Engineer: What surface of the target does the binder cover?

Analyst: The target is a CdiI C-terminal domain-containing protein from Actinomycetes. The site spans two helical stretches, neighbouring strands and the chain ends, with several aromatic side chains among them. Every structure and outcome here is a model's prediction, and none is measured.

Engineer: The target sequence is MDLSYWSIEEYERSWRDSLQVIFEGEERDSCLVASITDPEVSNFIFCWPLYRRGGDVIIQNSIIFLDELERGFNPLEPWSSVRPRLTVDEDGNSISEWRTSASAVRVFLGGC

The starting nanobody, numbered sequentially like the target, is EVQLVESGGGLVQAGGSLRLSCVASGITSGLIFMAWYRQPPGNERDWVATILGSNTLYADSVKGRFTVSRDNAKNTLYLQMNSLEPEDTATYYCWDLQNEIWGQGTLVTVSS

The predicted pose of the binder on its target:
Amino acid sequence: MDLSYWSIEEYERSWRDSLQVIFEGEERDSCLVASITDPEVSNFIFCWPLYRRGGDVIIQNSIIFLDELERGFNPLEPWSSVRPRLTVDEDGNSISEWRTSASAVRVFLGGC
Amino acid sequence: EVQLVESGGGLVQAGGSLRLSCVASGITSGLIFMAWYRQPPGNERDWVATILGSNTLYADSVKGRFTVSRDNAKNTLYLQMNSLEPEDTATYYCWDLQNEIWGQGTLVTVSS
């Protein structure tokens, strides 16, 4: 976790906001920003995408490449930059992911 | 088939330190999404800390005093507790998001 751009408090606020998105409906995509540096000097952000499908949440590990975004990155709404869930990448390799329940996610991050 | 076993709890004087362990058995994952909770006597479970990959989050009440670490070779999650206060008295539980299980708990009593 890089602290040169966001403070610990900013990461925690962002995670709380991103989790609220997951609980707004049963078909929601969000992400937890794992590490962010100044977008003017870095081209990428590390994140954990969260894909809610009914009572399930699928979690992946991903990189957002800023130069591939059509409208730029909004630090206040990082879920706007998460791509649709894929299970196979461009090279045909399986994408690692973990499946759990929405209720377990609530317990896991309930303090945030 | 997956089990979490906490240990390292006990009686300690205020200002003292303890290190709790959470050993996972039957798991082939890397303890990627884990949390510590505590339940003070007669109260609800409170969030303490979370590991999300290489990131760690802490409740405000324990920041700067508690440290979470992980040893994947031993399938063990640790909670190092320093500068303990009577308000830290609780049964401490680890939680595994991927398997949606709690450990059995380990009691920490901090005397004044």

Does the Gly53→Asn variant, in CDR2, bind more tightly than this start?

Analyst: Yes, far more tightly in the prediction, and it becomes the running best. The start has no reliable placement on the target, whereas this variant docks with Asn53 against target Trp48. Glycine has no side chain, so asparagine probably supplies missing contact with the ring and may also steady the loop.

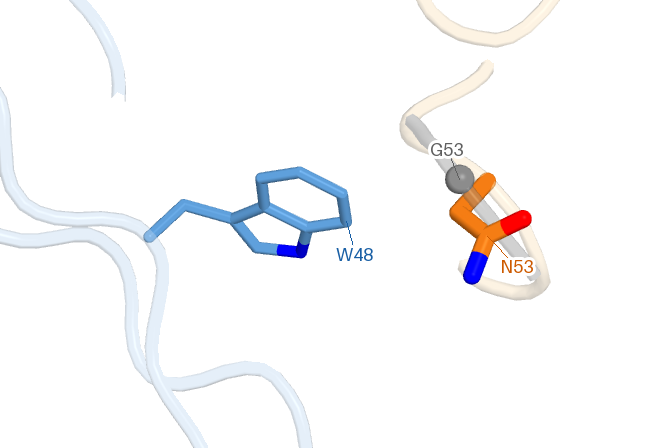
Gly53→Asn beside target Trp48, with the old residue gray, the new one orange and the target blue. The close-ups each come from a single predicted structure, whose polar contacts are dashed; some don't hold up in repeat predictions, and the text doesn't count them.

Engineer: How's binding affected by Leu57→Met, also in CDR2?

Analyst: Negatively, by prediction, so Leu57 stays. Both side chains lie against target Glu12 and Trp15. Methionine is more flexible than branched leucine, but the unchanged contacts don't explain the drop.

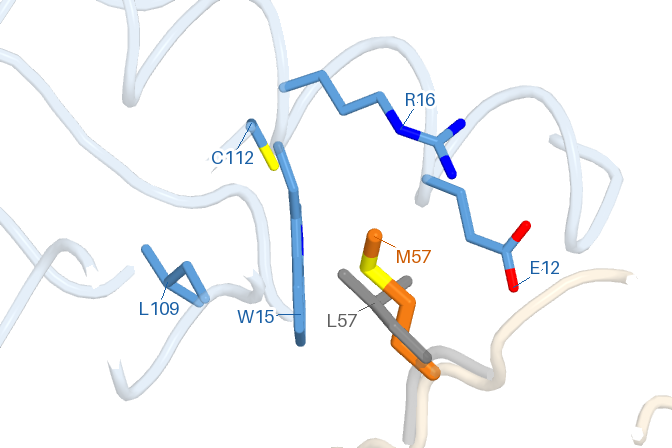
Leu57→Met with target Glu12, Trp15, Arg16, Leu109 and Cys112.

Engineer: Relative to the running best, is the Ser54→Asp variant a tighter or a looser binder?

Analyst: Looser, as modelled, and it is set aside. Serine and aspartate each only graze target Met1. The swap adds a negative charge at the edge of the interface, with no contact change to account for the loss.

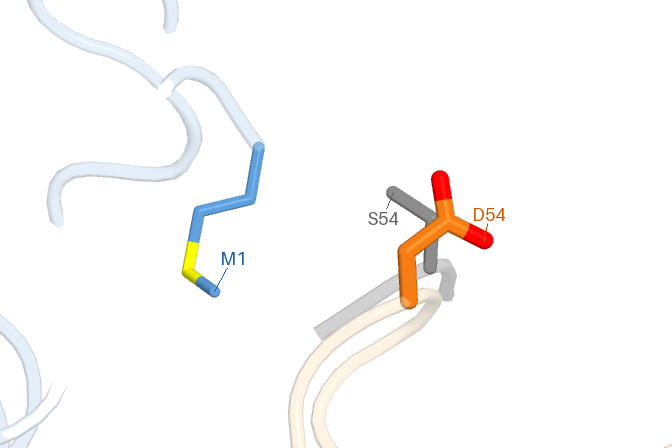
Ser54→Asp near target Met1.

Engineer: Does Ser29→Thr/Thr50→Val bind more tightly than the running best?

Analyst: No, it is predicted to bind far less tightly, and has no dependable placement. Ser29 in CDR1 only brushes target Trp98, but Thr50 in CDR2 touches target Phe108 and Leu109 and hydrogen-bonds to the Phe108 backbone. Valine has threonine's shape without its hydroxyl, which makes that bond a suspect, though the two swaps can't be separated here.

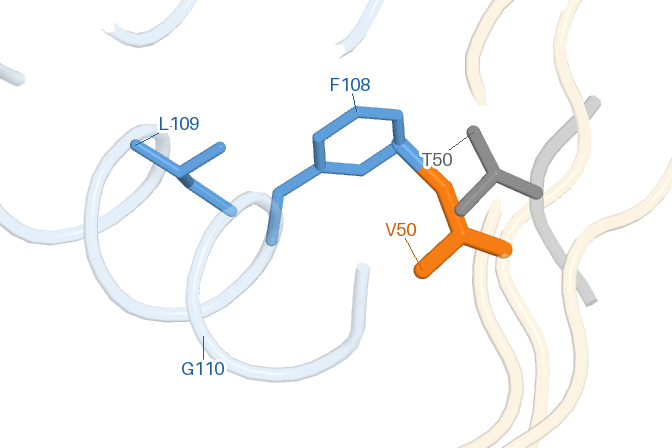
Thr50→Val with target Phe108, Leu109 and Gly110.

Engineer: How's binding affected by Leu52→Tyr in CDR2?

Analyst: Very negatively, in the model, which can no longer place the binder with confidence. Leu52 nestles among target Trp15, Leu32, Trp48 and Phe108. That hydrophobic pocket seems to suit leucine's size, leaving too little room for a rigid ring with a polar tip.

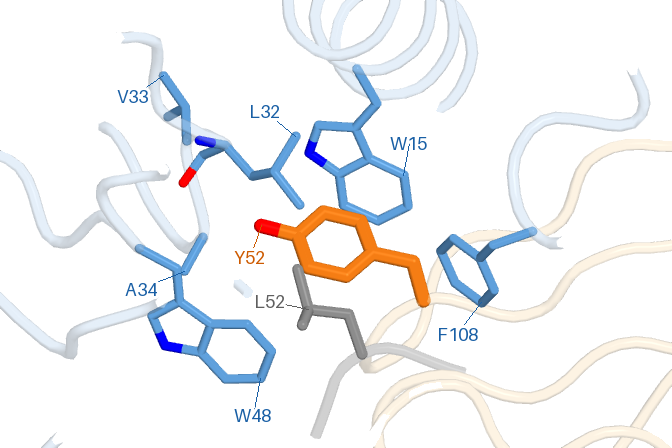
Leu52→Tyr among target Trp15, Leu32, Trp48 and Phe108.

Engineer: Is Ser54→Asp/Asn55→Val a tighter or a looser binder than the running best?

Analyst: Tighter, by prediction, and both swaps carry forward. Asp54 still just grazes target Met1. Asn55 touches target Met1 and Trp15 and hydrogen-bonds to the backbone of target Ala34. Val55 gives up that bond but extends the contact to target Ile8 and Glu12. Since Ser54→Asp alone does worse, valine's nonpolar fit against the helix is the likely source of the gain.

The rest adjusts too. Binder Ile32 moves from target Trp98 to Trp48, and binder Trp47 reaches target Gly111 and Cys112. Binder Leu57 leaves target Trp15, and binder Lys63 loses its salt bridge to target Glu12.

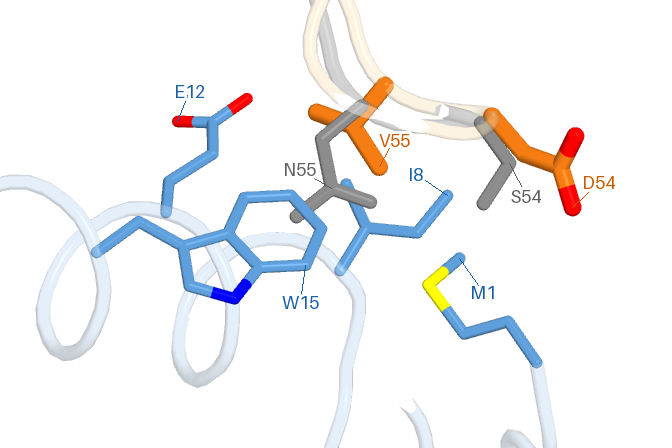
Ser54→Asp/Asn55→Val with target Met1, Ile8, Glu12 and Trp15, the old binder laid onto the new pose.

Engineer: Does Asn53→Gly/Gln98→Ile bind more tightly than the running best?

Analyst: No, far less tightly, as computed. In CDR3, Ile98 meets target Trp98 just as Gln98 does, but Gly53 hardly reaches target Trp48. Binder Ile32 also loses that tryptophan, and Val55 slips off target Ile8 and Glu12. A few gains, including the Lys63 salt bridge, don't compensate. The contacts point toward the glycine, but this pair can't settle it.

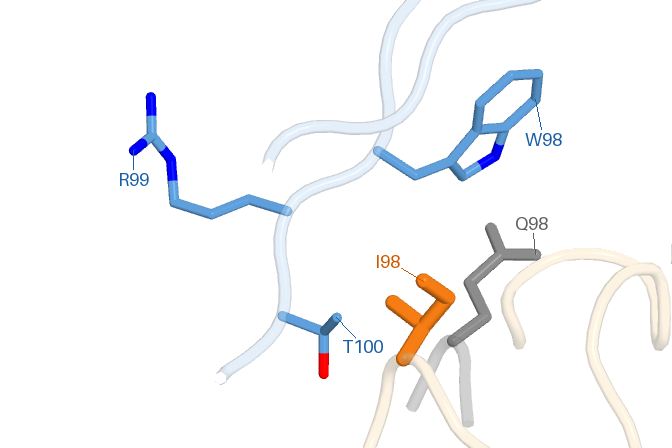
Gln98→Ile with target Trp98, Arg99 and Thr100.

Engineer: How's binding affected by Thr50→Leu?

Analyst: Very negatively, the prediction says, with no trustworthy docking left. Thr50 rests on target Phe108 and bonds to its backbone. Leucine is bulkier and, like valine, has no hydroxyl. Both variants fit the idea that this spot needs a small hydrogen-bonding side chain.

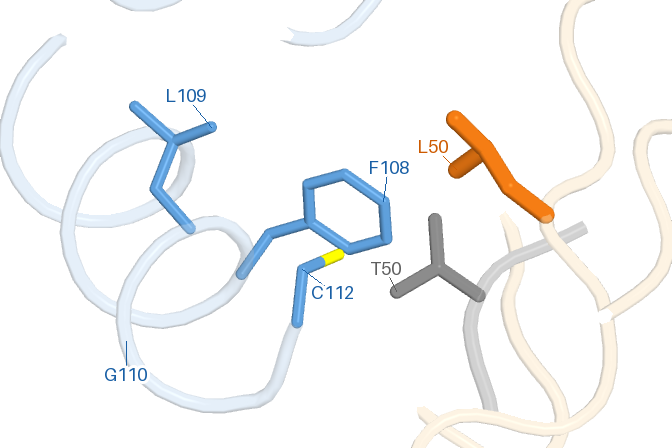
Thr50→Leu with target Phe108, Leu109, Gly110 and Cys112.

Engineer: Relative to the running best, is Gln98→Gly tighter or looser?

Analyst: Much looser, in the model. Gln98 lies against target Trp98, while glycine only skims target Trp98, Arg99 and Thr100. Binder Leu97 loses target Trp98 as well, and Thr50 loses its hydrogen bond, although binder Ser29 gains target Trp98 and binder Phe33 gains target Ile59. Removing the side chain may loosen CDR3 enough to disturb distant contacts.

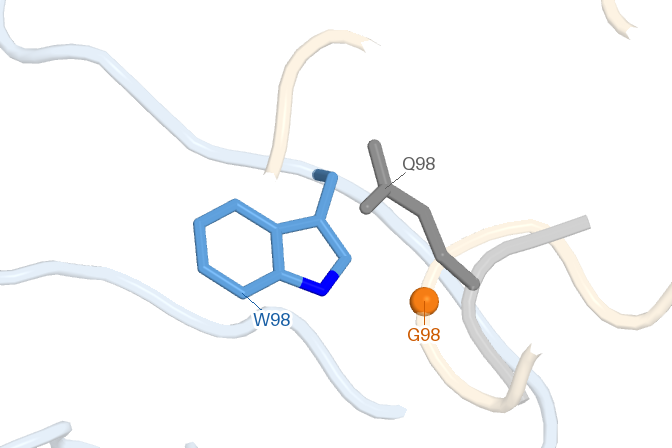
Gln98→Gly beside target Trp98.

Engineer: Does the Leu52→Thr variant bind more tightly than the running best?

Analyst: No, its predicted binding is far weaker. Threonine keeps target Trp15 but loses leucine's contacts with target Leu32, Trp48 and Phe108. Binder Asn53 comes off target Trp48 and binder Trp47 off target Gly111 and Cys112, while Val55 picks up target Tyr11. Threonine appears too small and polar for a pocket where tyrosine appears too big.

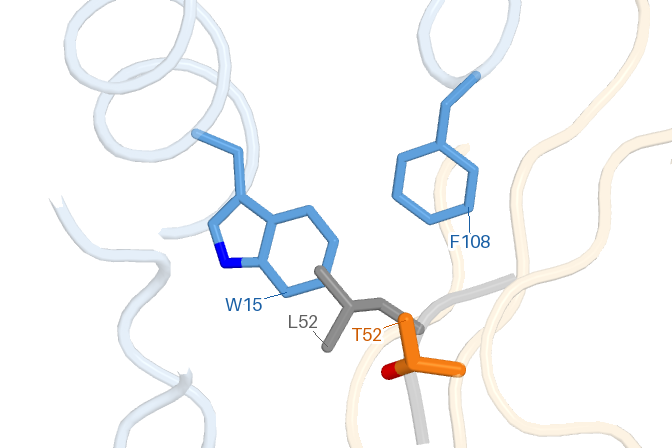
Leu52→Thr with target Trp15 and Phe108, the old binder laid onto the new pose.

Engineer: How's binding affected by Glu100→Arg in CDR3?

Analyst: Very negatively, as computed, and the binder finds no convincing position. Glu100 touches target Thr100 and Ala104, and hydrogen-bonds to target Thr100 and Ser101, including the serine's backbone. A carboxylate readily accepts bonds from hydroxyls and backbone amides. Arginine is a longer, positively charged donor and presumably can't take over.

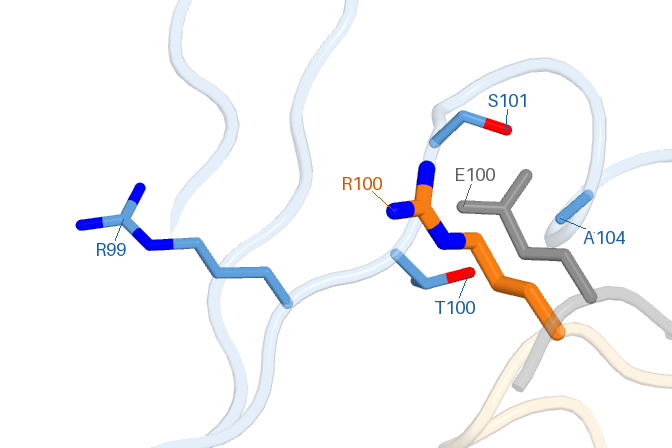
Glu100→Arg with target Arg99, Thr100, Ser101 and Ala104.

Engineer: Is Asn53→Asp tighter or looser than the running best?

Analyst: Far looser, by prediction. Asn53 leans on target Trp48, but Asp53 holds no consistent contact and the binder shifts. Binder Leu52 loses target Trp48, Val55 loses target Ile8, and binder Trp47 loses target Cys112. The two side chains are nearly the same shape, so the likely trouble is a negative charge beside an aromatic ring and next to binder Asp54.

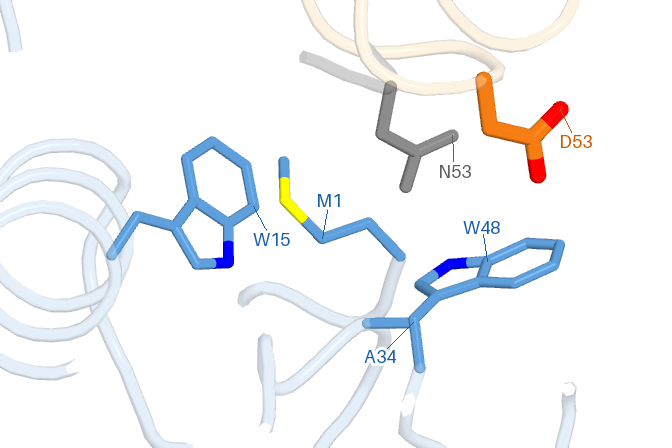
Asn53→Asp with target Met1, Trp15, Ala34 and Trp48.

Engineer: With Asp54 and Val55 in place, does Leu57→Met bind more tightly than the running best?

Analyst: Yes, it is predicted to bind more tightly, and becomes the running best. Leucine here touches target Glu12, Arg16 and Cys112, and methionine keeps Glu12 and Cys112, so no added contact explains the gain. The same swap does worse with Ser54 and Asn55, where position 57 meets target Trp15. Perhaps a flexible side chain suits the altered surroundings better.

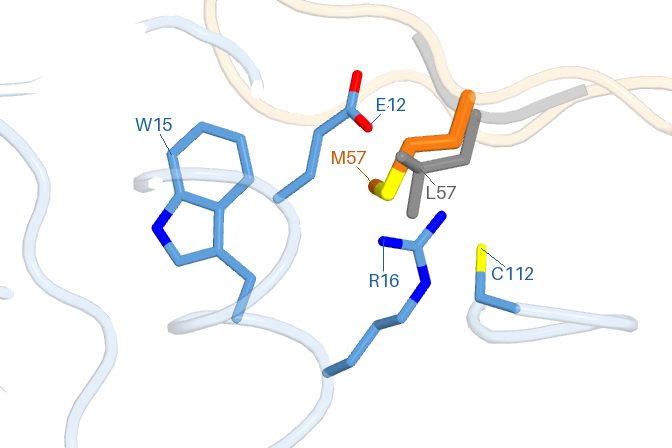
Leu57→Met with target Glu12, Trp15, Arg16 and Cys112.

Engineer: How's binding affected by Asn53→Gly on its own?

Analyst: Very negatively, in the prediction. Contact with target Trp48 fades to a graze, Val55 again leaves target Ile8 and Glu12, and binder Leu97 loses target Trp98. Leu52 gains target Leu32 and Met57 gains target Trp15, but that isn't enough. Glycine alone causes a large drop, suggesting that Asn53 helps position its neighbours as well as touching the ring.

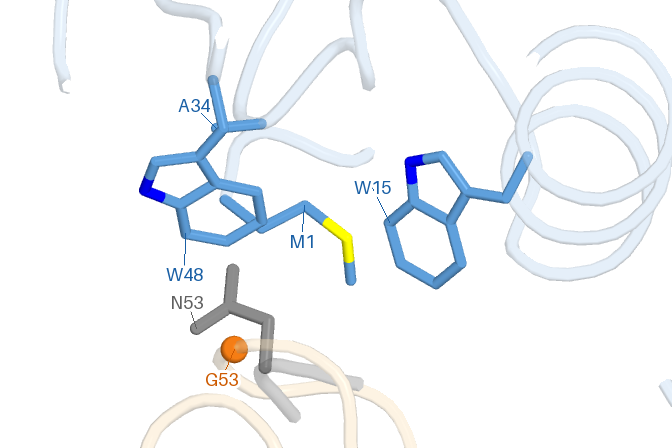
Asn53→Gly with target Met1, Trp15, Ala34 and Trp48.

Engineer: Relative to the running best, is Phe33→Leu in CDR1 tighter or looser?

Analyst: Much looser, as modelled, with no reliable bound arrangement. Phe33 sits among target Trp48, Trp98 and Phe108. Leucine is hydrophobic too, but probably lacks the reach and flat face needed to bridge those rings.

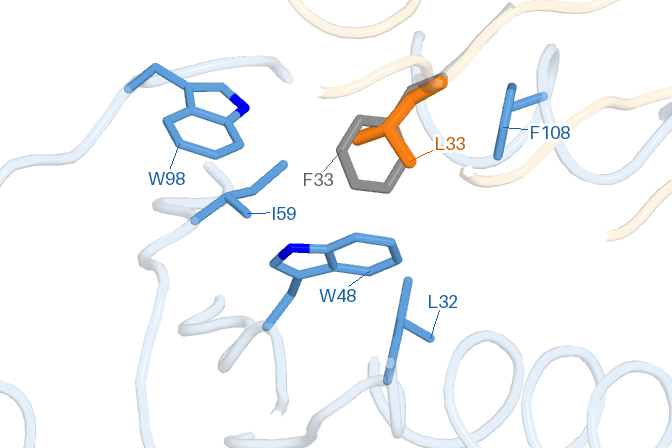
Phe33→Leu among target Leu32, Trp48, Ile59, Trp98 and Phe108.

Engineer: Does the neighbouring Met34→Ala bind more tightly than the running best?

Analyst: No, about as tightly, by prediction, so Met34 stays. Either residue makes only glancing contact with target Phe108. This position usually points into a nanobody's core, which may be why shortening it matters so little at the interface.

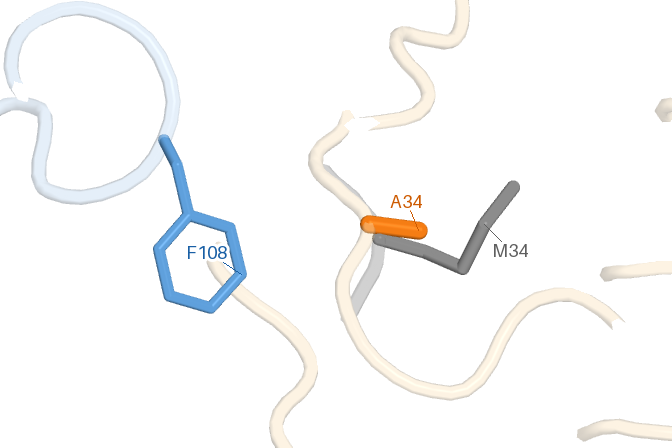
Met34→Ala near target Phe108.

Engineer: How's binding affected by Leu97→Tyr in CDR3?

Analyst: Very negatively, in the model, and the docking becomes uncertain. Leu97 is tucked among target Trp98, Thr100, Ala104, Val105 and Phe108, with its backbone hydrogen-bonded to target Thr100. Tyrosine probably overfills this recess between strand and helix, and could pull that bond apart.

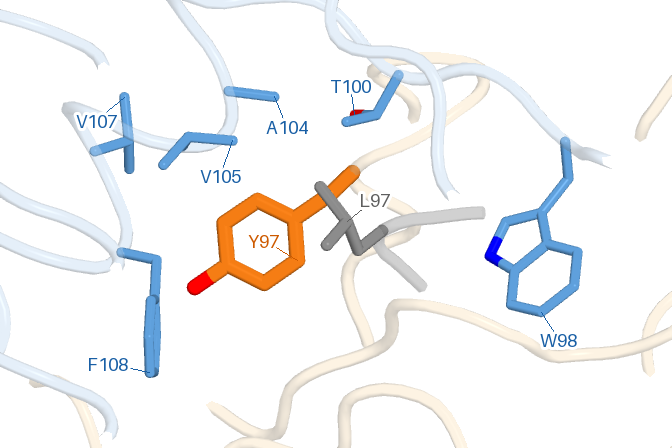
Leu97→Tyr among target Trp98, Thr100, Ala104, Val105, Val107 and Phe108.

Engineer: Which design comes out best overall?

Analyst: The one with Gly53→Asn/Ser54→Asp/Asn55→Val/Leu57→Met. It has a confidently modelled interface and is predicted to bind far better than the start. Its sequence is EVQLVESGGGLVQAGGSLRLSCVASGITSGLIFMAWYRQPPGNERDWVATILNDVTMYADSVKGRFTVSRDNAKNTLYLQMNSLEPEDTATYYCWDLQNEIWGQGTLVTVSS

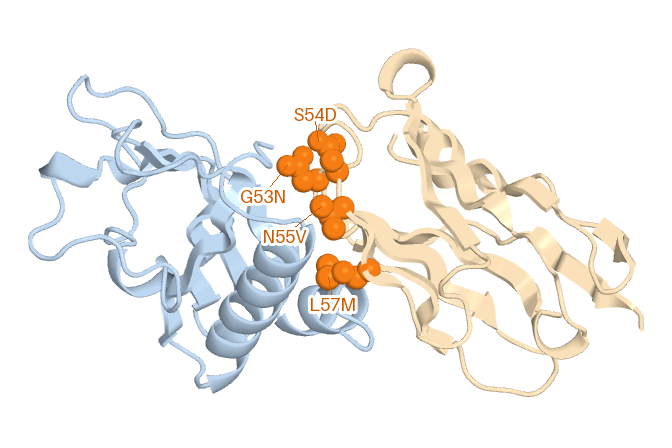
The whole final complex, with the target pale blue, the binder pale orange and the side chains that differ from the start as orange spheres.

Engineer: So what does this target want from a binder?

Analyst: The predictions favor a close hydrophobic fit around target Trp15, Trp48, Trp98 and Phe108. On the binder, that means an aromatic ring at 33, leucines at 52 and 97, and a compact nonpolar valine at 55. Neutral Asn53 and Gln98 cover target tryptophans, while Thr50 and Glu100 provide hydrogen bonds. Binder Tyr37, Trp47, Trp95 and Trp102 line the target's final helix and tail, though no variant tests them. Methionine at 57 is favored only after the swaps at 54 and 55, and Asp54 shows no benefit of its own.

The predictions argue against tyrosine in either leucine pocket, smaller side chains at 33 or 52, and glycine at 53 or 98. They also disfavor a negative charge at 53, arginine at 100, and trading the hydroxyl at 50 for a purely nonpolar side chain.